# Fitting an antibody to a Shewanella STAS domain

The target was a STAS domain-containing protein from Shewanella, possibly one domain of a longer chain. Its site combined helical surface with a loop near the C-terminus, and the binder was an antibody Fv.

Target sequence: MSKDAIGFGSELTIRNIQDAHHLLSDKLHQNQPLVLDLSGLIKADTAGAQLLFLTYLHCQQQAIPLHWLGTSPELAGQLAALGIMIPGLGSEQ

Starting antibody: VH: QVQLQESGPGLVKPSETLSLTCTVSGGSVSLNDRSWIRQPPGKGLEWIGYISPSGSTNYNPSLKSRVTISVDTAKNQFSLNLNSVTAADTAVYYCARGAIILYPTKILQSALDVWGQGTPVTVSS VL: DIVMTQSPLSLPVTPGEPASMSCRSSQSLVDSEGVNLLDWYLQKPGQSPQLLIYLASFRVSGVSDRFSGSGSGTNFTLKISRVEAEDVGVYYCMQSFQSTYTFGPGTKVDIK

Computed backbone of the complex, before any changes:
Amino acid sequence: MSKDAIGFGSELTIRNIQDAHHLLSDKLHQNQPLVLDLSGLIKADTAGAQLLFLTYLHCQQQAIPLHWLGTSPELAGQLAALGIMIPGLGSEQ
Amino acid sequence: QVQLQESGPGLVKPSETLSLTCTVSGGSVSLNDRSWIRQPPGKGLEWIGYISPSGSTNYNPSLKSRVTISVDTAKNQFSLNLNSVTAADTAVYYCARGAIILYPTKILQSALDVWGQGTPVTVSS
Amino acid sequence: DIVMTQSPLSLPVTPGEPASMSCRSSQSLVDSEGVNLLDWYLQKPGQSPQLLIYLASFRVSGVSDRFSGSGSGTNFTLKISRVEAEDVGVYYCMQSFQSTYTFGPGTKVDIK
């Protein structure tokens, strides 16, 4: 499972959002469980947070199992500004 | 940054309707569950009810017969009407946002992560 | 209806020392997936409540790691590892297991 995880490197922002979107779209077309490795994200903006949220909504609507790994305080902060929380994303439990 | 601001009359006569509005800025009123909470002087918090993005409502059973919560998406606002008020309805009234919690298998919205500053309402004859 | 209780109702504290408070519910707050539907709020003097902890144990982004929540079922604890002056206020727990939410009566934290 973890070696099939999708990572975005150190940032998920408007600067790399098209690459991130293409990577996610290719995986979602396979209609198989999706694992997102969010560890190592030290930079995120609203576009990155919105992409993650929309990916979650798509998976919910299509009954695609979605899991995530790691923590990202910066992404957690951006999601929180949108009124969205992922348990454990801001810090280790 | 999302901000919530309550507005409405601070003084309401007994038997009349208390009407409050919460204005949402920095975000959309249609994205999250929206709650009203009150706090009588010197007392604790009492949850009044919420409205969901779909328009579904849930109300505190003790207030349910008198409460209506509604949304005006064009004005980016949501509102509280409390009918037939008495002195027991004197309180500070808060509006709040339900955070969207993405648990792996479901969405939860019960946690109130952003609150307005509160507006005092006195019911006096 | 779920009854929420908190103890102590008044908690005098000394800056720099730990503090602990509890919240209890008349029935289990655990859902079918093992999630504890209990949140913690702080209302500082003259301010609106602010969310500290959700789902019993998760800190809101930006809340100090001096705060920690624990517990399950009917018995929950909020701890402050080192009290600071800005921690003064009333701490409320809230259940959301039912579709209609209930706050506890609050624990008032004050400096000795």

All structures and changes in binding described here were predicted by computation, not observed. Numbering runs sequentially along each chain. In each round, a script made replacements in the working design, the best one so far.

## Round 1

Heavy-chain Ile100Val and Lys106Gly, with light-chain Phe58Tyr and Val60Ala, were expected to hurt greatly. In CDR-H3, Ile100 had rested against target Phe53 and Ile84, and the Lys106 backbone had hydrogen-bonded to target Tyr56. In CDR-L2, Phe58 had covered target Pro87, Gly88 and Gln93, and Val60 had met target Met85. Smaller side chains may have loosened this packing, but the variant could not be placed reliably.

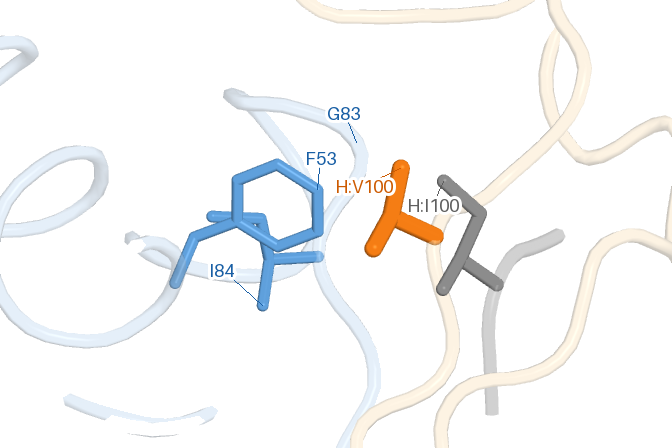
Heavy-chain Ile100Val near target Phe53, Gly83 and Ile84, with the old side chain gray, the new one orange and the target blue. The close-ups each come from a single predicted structure, whose polar contacts are dashed; the description keeps to bonds found in a majority of the models.

## Round 2

Heavy-chain Leu31Pro in CDR-H1, with Arg97Ile and Ile101Leu in CDR-H3, came out behind in the prediction. Positions 31 and 97 lost their faint contact around target Leu82. Leu101 lay against target Met85, whereas isoleucine had met Pro87, suggesting that branching mattered even between similar hydrophobic residues.

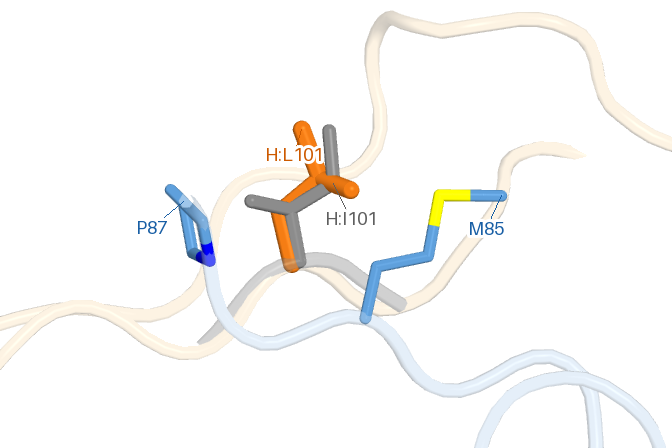
Heavy-chain Ile101Leu beside target Met85 and Pro87.

## Round 3

Heavy-chain Tyr103Leu and Asp113Ala, with light-chain Tyr54His and Phe58Arg, were expected to hurt. Leu103 kept its backbone bond to target Tyr56 and reached Pro87, but Ala113 lost target Met85. On the light chain, framework His54 lost target Pro87, and Arg58 retained only that proline. Polar replacements probably covered this nonpolar patch less well.

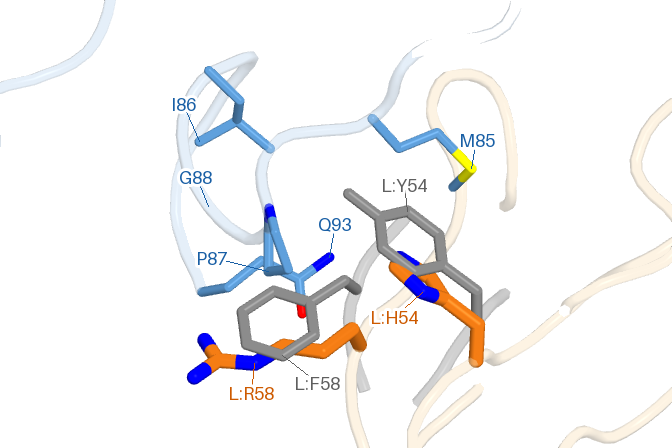
Light-chain Phe58Arg and Tyr54His around target Met85, Pro87, Gly88 and Gln93.

## Round 4

The prediction put heavy-chain Arg97Tyr with light-chain Phe58Tyr far behind. Arg97, at the base of CDR-H3, had only grazed target Ala80, Leu82 and Gly83, while Phe58 had lain over the target loop. With no dependable model of the complex, contacts could not explain the drop.

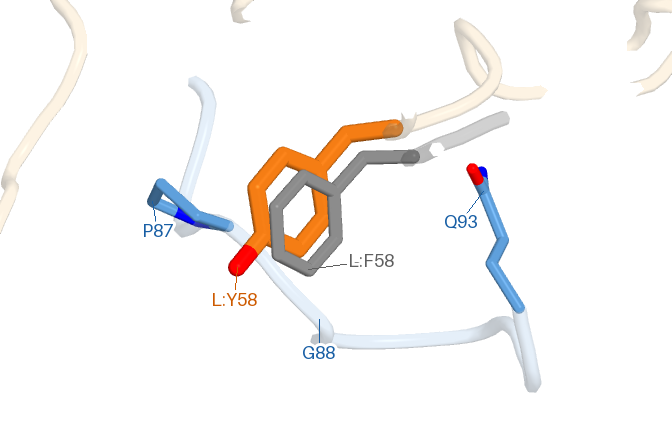
Light-chain Phe58Tyr near target Pro87, Gly88 and Gln93.

## Round 5

Light-chain Phe58Tyr and Ser99Thr left predicted binding about unchanged. Tyr58 kept phenylalanine's contacts with target Pro87, Gly88 and Gln93, and position 99 in CDR-L3 stayed off the target. The added hydroxyl seemed tolerable, casting suspicion on Arg97Tyr in round 4. The starting antibody remained the working design.

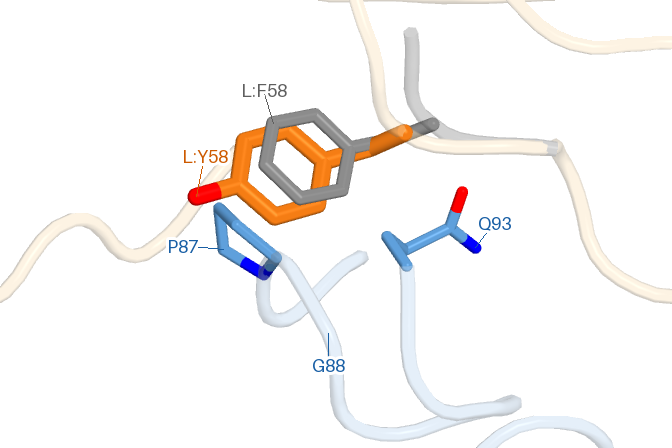
Light-chain Phe58Tyr against target Pro87, Gly88 and Gln93.

## Round 6

Heavy-chain Thr105Gly, with light-chain Phe58Tyr and Phe97Leu, was expected to help, and all were carried forward. Thr105 in CDR-H3 had only brushed target Tyr56 and Gln60, whereas Gly105 made a backbone hydrogen bond to Gln60. Glycine's flexibility may have let the loop settle against the helix. Tyr58 kept the same partners, and position 97 in CDR-L3 had no lasting contact either way.

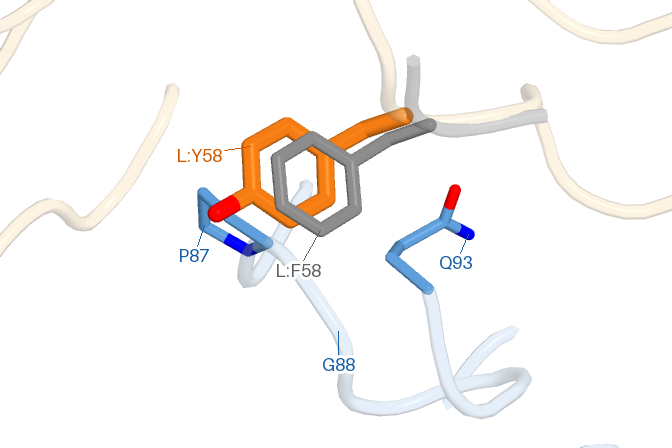
Light-chain Phe58Tyr alongside target Pro87, Gly88 and Gln93.

## Round 7

Heavy-chain Lys106Leu and light-chain Tyr54Val came out far behind in the prediction, with no reliable placement. Lys106 had bonded to target Tyr56 through its backbone, which leucine could also supply. Tyr54 had spanned target Met85 and Pro87, a reach that valine probably lacked.

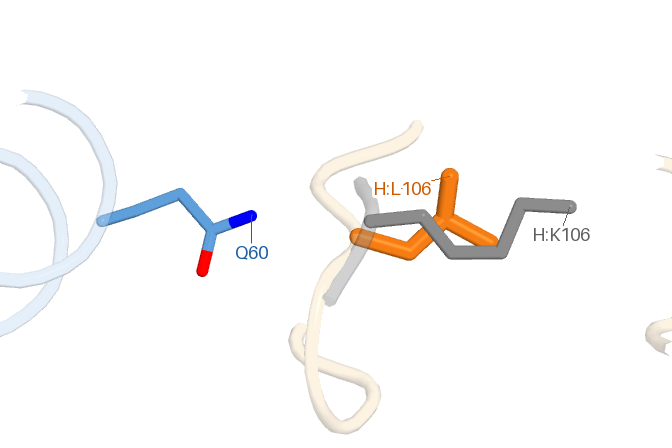
Heavy-chain Lys106Leu near target Gln60.

## Round 8

Heavy-chain Pro104Glu and Lys106Leu, with light-chain Asp31Asn and Thr100Pro, came out ahead in the prediction and entered the working design. Leu106 preserved the backbone bond to target Tyr56, making Tyr54Val the likelier culprit in round 7. Position 104 still only grazed Tyr56, and the light-chain replacements, in CDR-L1 and CDR-L3, stayed off the target.

Neighbors shifted, however. Heavy-chain Tyr103 gained target Pro87, Gly105 switched its bond from target Gln60 to Tyr56, and the light-chain Arg59 backbone bonded to target Gln93. Heavy-chain Asp113 lost target Met85, and light-chain Tyr58 lost target Gly88. Removing the rigid Pro104 may have let CDR-H3 reseat, though no replacement was tested alone.

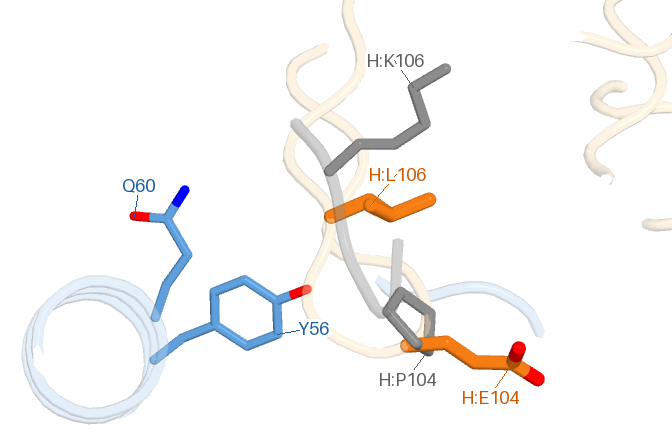
Heavy-chain Lys106Leu and Pro104Glu beside target Tyr56 and Gln60.

## Round 9

Heavy-chain Arg97Phe and Glu104Ser, with light-chain Ser61Thr, were expected to hurt severely, and the complex became uncertain. Arg97 had by now been hydrogen-bonding to the backbone of target Ala80 and resting against Gly83. Phenylalanine could not donate that bond, a plausible cost. Glu104 and Ser61 had only skimmed target Tyr56 and Gly90, respectively.

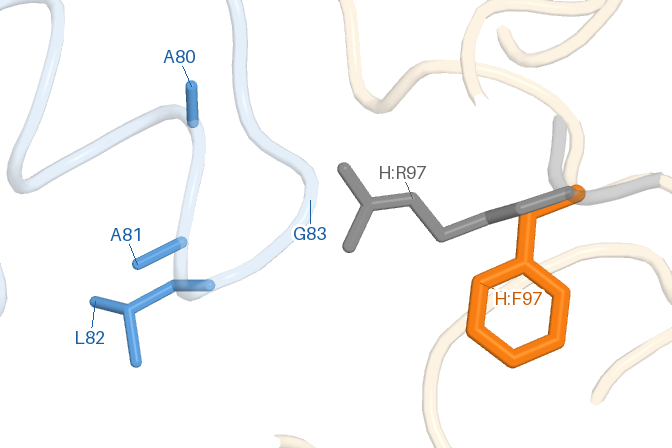
Heavy-chain Arg97Phe, laid onto the earlier design's pose, near target Ala80, Ala81, Leu82 and Gly83.

## Round 10

Heavy-chain Ser110Gly and light-chain Tyr58Phe were expected to help, and both were kept. Position 110 in CDR-H3 made no lasting target contact before or after, and the restored Phe58 met target Pro87 and Gln93 just as tyrosine had. The contacts did not explain the gain.

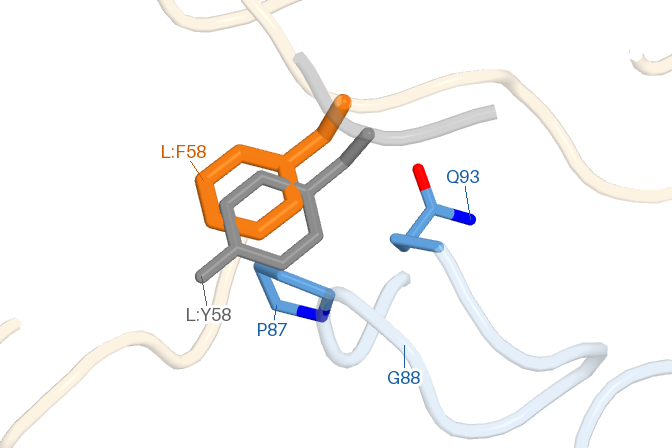
Light-chain Tyr58Phe near target Pro87, Gly88 and Gln93.

## Round 11

Heavy-chain Gly105Thr and Ile107Val, with light-chain Ser99Lys and Tyr101Arg, fell behind in the prediction. Thr105 lost glycine's backbone bond to target Tyr56, and the shorter Val107 kept Tyr56 but lost Gln60. Heavy-chain Glu104 gained a backbone bond to target Tyr56, and Ile100 met target Phe53, apparently without compensating. Neither new CDR-L3 charge engaged the target.

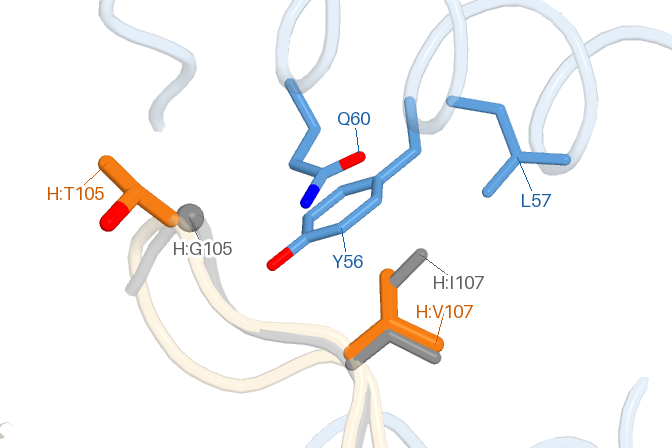
Heavy-chain Ile107Val and Gly105Thr along target Tyr56, Leu57 and Gln60.

## Round 12

Heavy-chain Ile100Tyr and Ile101Met were expected to hurt. Tyr100 retained the backbone bonds to target Gly83 and Met85 and the contact with Ile84. Met101 kept target Met85 but lost Pro87, while light-chain Leu51 gained Met85. As with leucine in round 2, position 101 seemed to reach the proline less well without isoleucine's shape.

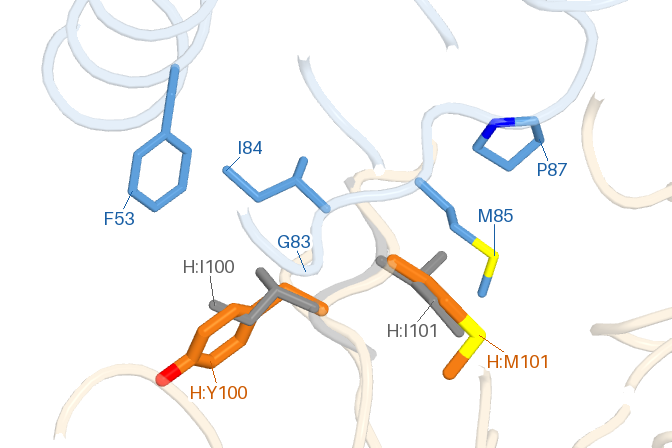
Heavy-chain Ile100Tyr and Ile101Met near target Gly83, Ile84, Met85 and Pro87.

## Round 13

Heavy-chain Gly98Ser, Ile100Leu, Leu102Met and Ile107Glu, all in CDR-H3, came out behind in the prediction. Ser98 lost a faint touch on target Gly83. Leu100 and Met102 both left target Ile84, gaining Phe53 and Leu57, respectively. Glu107 gave up isoleucine's packing on target Tyr56 and Gln60, plausibly because a carboxylate suited that surface poorly. Heavy-chain Leu106 also lost its bond to target Tyr56, although Gly105 bonded to target Gln60 and Leu31 reached target Phe53 and Ile84.

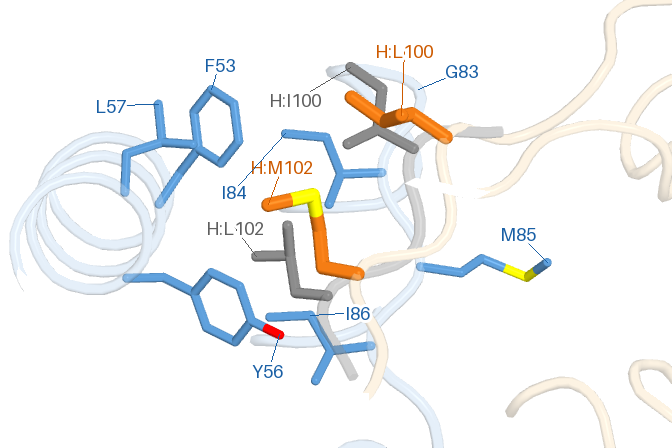
Heavy-chain Leu102Met and Ile100Leu among target Phe53, Tyr56, Leu57, Ile84 and Ile86.

## Round 14

Heavy-chain Ala99Thr, Tyr103Glu and Gly105His were expected to hurt greatly. Thr99 kept target Met85 and added a bond to the Gly83 backbone. However, Glu103 and His105 lost their backbone bonds to target Tyr56, and Glu103 only grazed Pro87. Contacts elsewhere reshuffled, notably around target Met85. The loosened CDR-H3 tip probably outweighed the new bond.

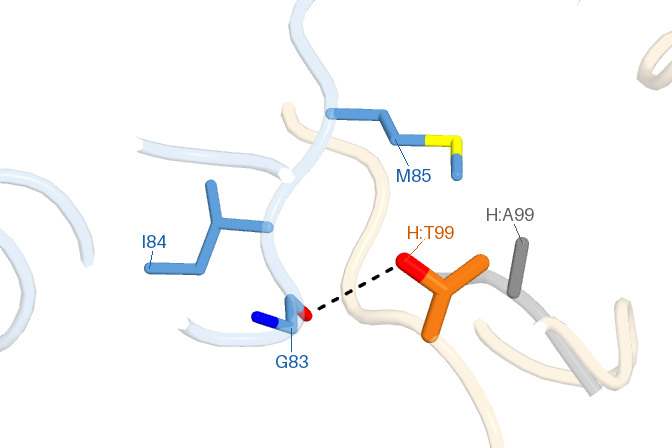
Heavy-chain Ala99Thr beside target Gly83, Ile84 and Met85.

## Round 15

The prediction placed heavy-chain Gly105Thr with light-chain Phe58Tyr behind the working design. Tyr58 kept target Pro87 and Gln93. The Thr105 backbone bonded to target Gln60 instead of Tyr56, and the bond from heavy-chain Tyr103 to target Tyr56 gave way to one from Glu104. Threonine may again have disturbed the tip, though the tyrosine could have contributed.

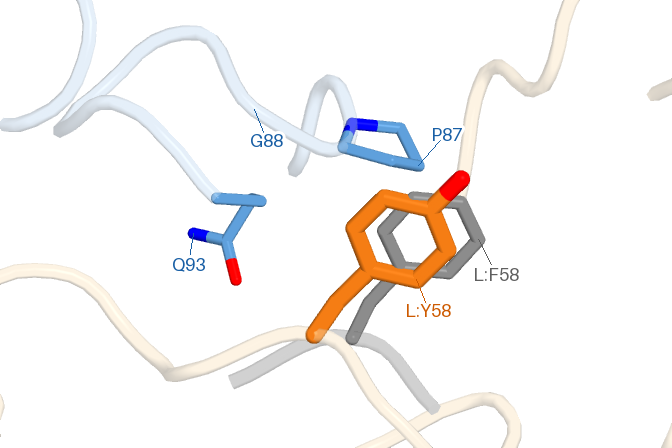
Light-chain Phe58Tyr beside target Pro87, Gly88 and Gln93.

## Round 16

Heavy-chain Glu104Pro and Ile107Val, with light-chain Pro100Thr and Tyr101Arg, came out far behind in the prediction. Glu104 had grazed target Tyr56, Ile107 had leaned on Tyr56 and Gln60, and neither light-chain position had held the target. A stiffer tip with less packing was a possible cause, but no trustworthy arrangement emerged.

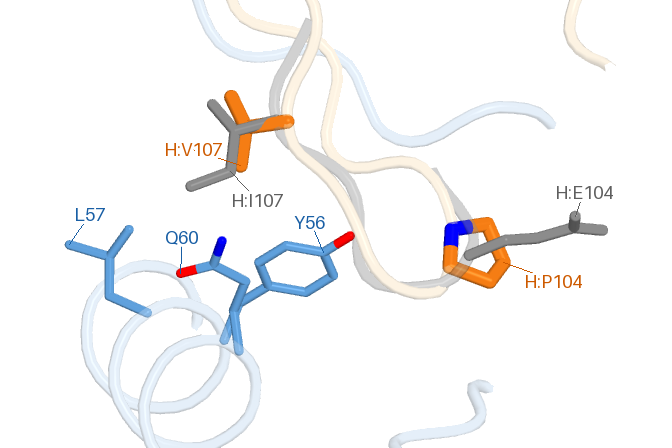
Heavy-chain Ile107Val and Glu104Pro, laid onto the earlier design's pose, near target Tyr56, Leu57 and Gln60.

## Round 17

Heavy-chain Arg97Leu, Ile100Ala and Leu102Tyr were expected to hurt severely, leaving the complex unresolved. Leucine could not supply Arg97's bond to target Ala80, and alanine offered little to target Ile84. Leu102 had nestled among target Phe53, Tyr56, Ile84 and Ile86, where tyrosine may have been too bulky.

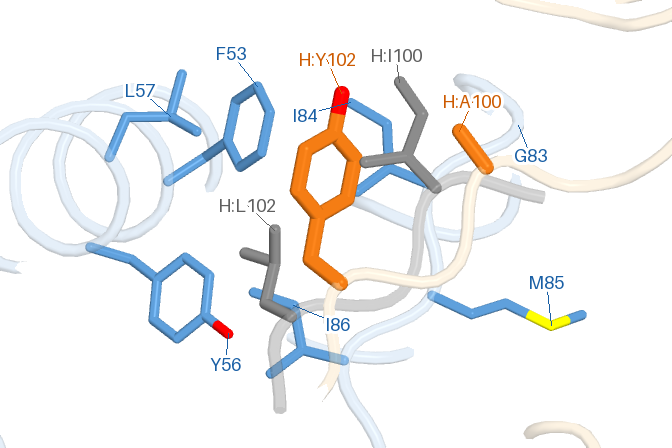
Heavy-chain Leu102Tyr and Ile100Ala among target Phe53, Tyr56, Ile84 and Ile86.

## What the predictions favored

The round 10 design was the best overall, far ahead of the start in predicted binding and with a confidently modelled interface. It carried heavy-chain Pro104Glu, Thr105Gly, Lys106Leu and Ser110Gly, plus light-chain Asp31Asn, Phe97Leu and Thr100Pro.

Final antibody: VH: QVQLQESGPGLVKPSETLSLTCTVSGGSVSLNDRSWIRQPPGKGLEWIGYISPSGSTNYNPSLKSRVTISVDTAKNQFSLNLNSVTAADTAVYYCARGAIILYEGLILQGALDVWGQGTPVTVSS VL: DIVMTQSPLSLPVTPGEPASMSCRSSQSLVNSEGVNLLDWYLQKPGQSPQLLIYLASFRVSGVSDRFSGSGSGTNFTLKISRVEAEDVGVYYCMQSLQSPYTFGPGTKVDIK

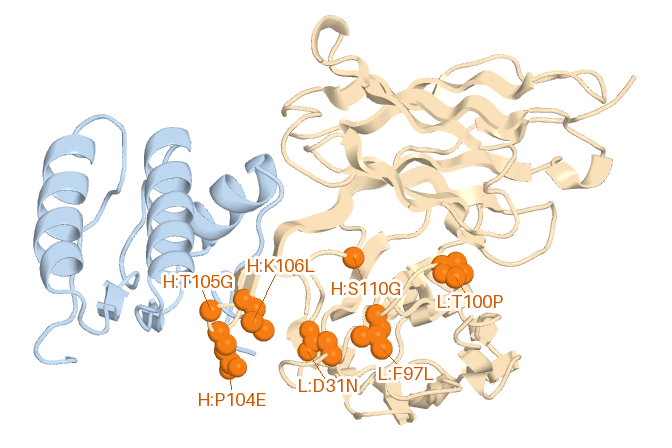
The whole final complex, with the target pale blue, the binder pale orange and side chains that differ from the start as orange spheres.

Because replacements came in groups, each positional preference remained an inference. The predictions favored a hydrophobic CDR-H3 whose backbone paired with target Gly83 and Met85 through heavy-chain positions 100 and 102. Branched side chains suited this core: heavy-chain Ile100 on target Ile84, Ile101 on target Met85 and Pro87, and Leu102 among target Phe53, Tyr56, Ile84 and Ile86.

Along the helix, they favored backbone bonds to target Tyr56 from heavy-chain Tyr103, a flexible Gly105 and Leu106, with Ile107 reaching target Gln60. At the edges, they favored heavy-chain Arg97 as a donor to the target Ala80 backbone, and large aromatic rings at light-chain positions 54 and 58 around target Pro87.

Designs fared worse in the prediction when they replaced heavy-chain Arg97, reshaped the core side chains, put a side chain back at heavy-chain position 105, or swapped packing residues for smaller or charged ones.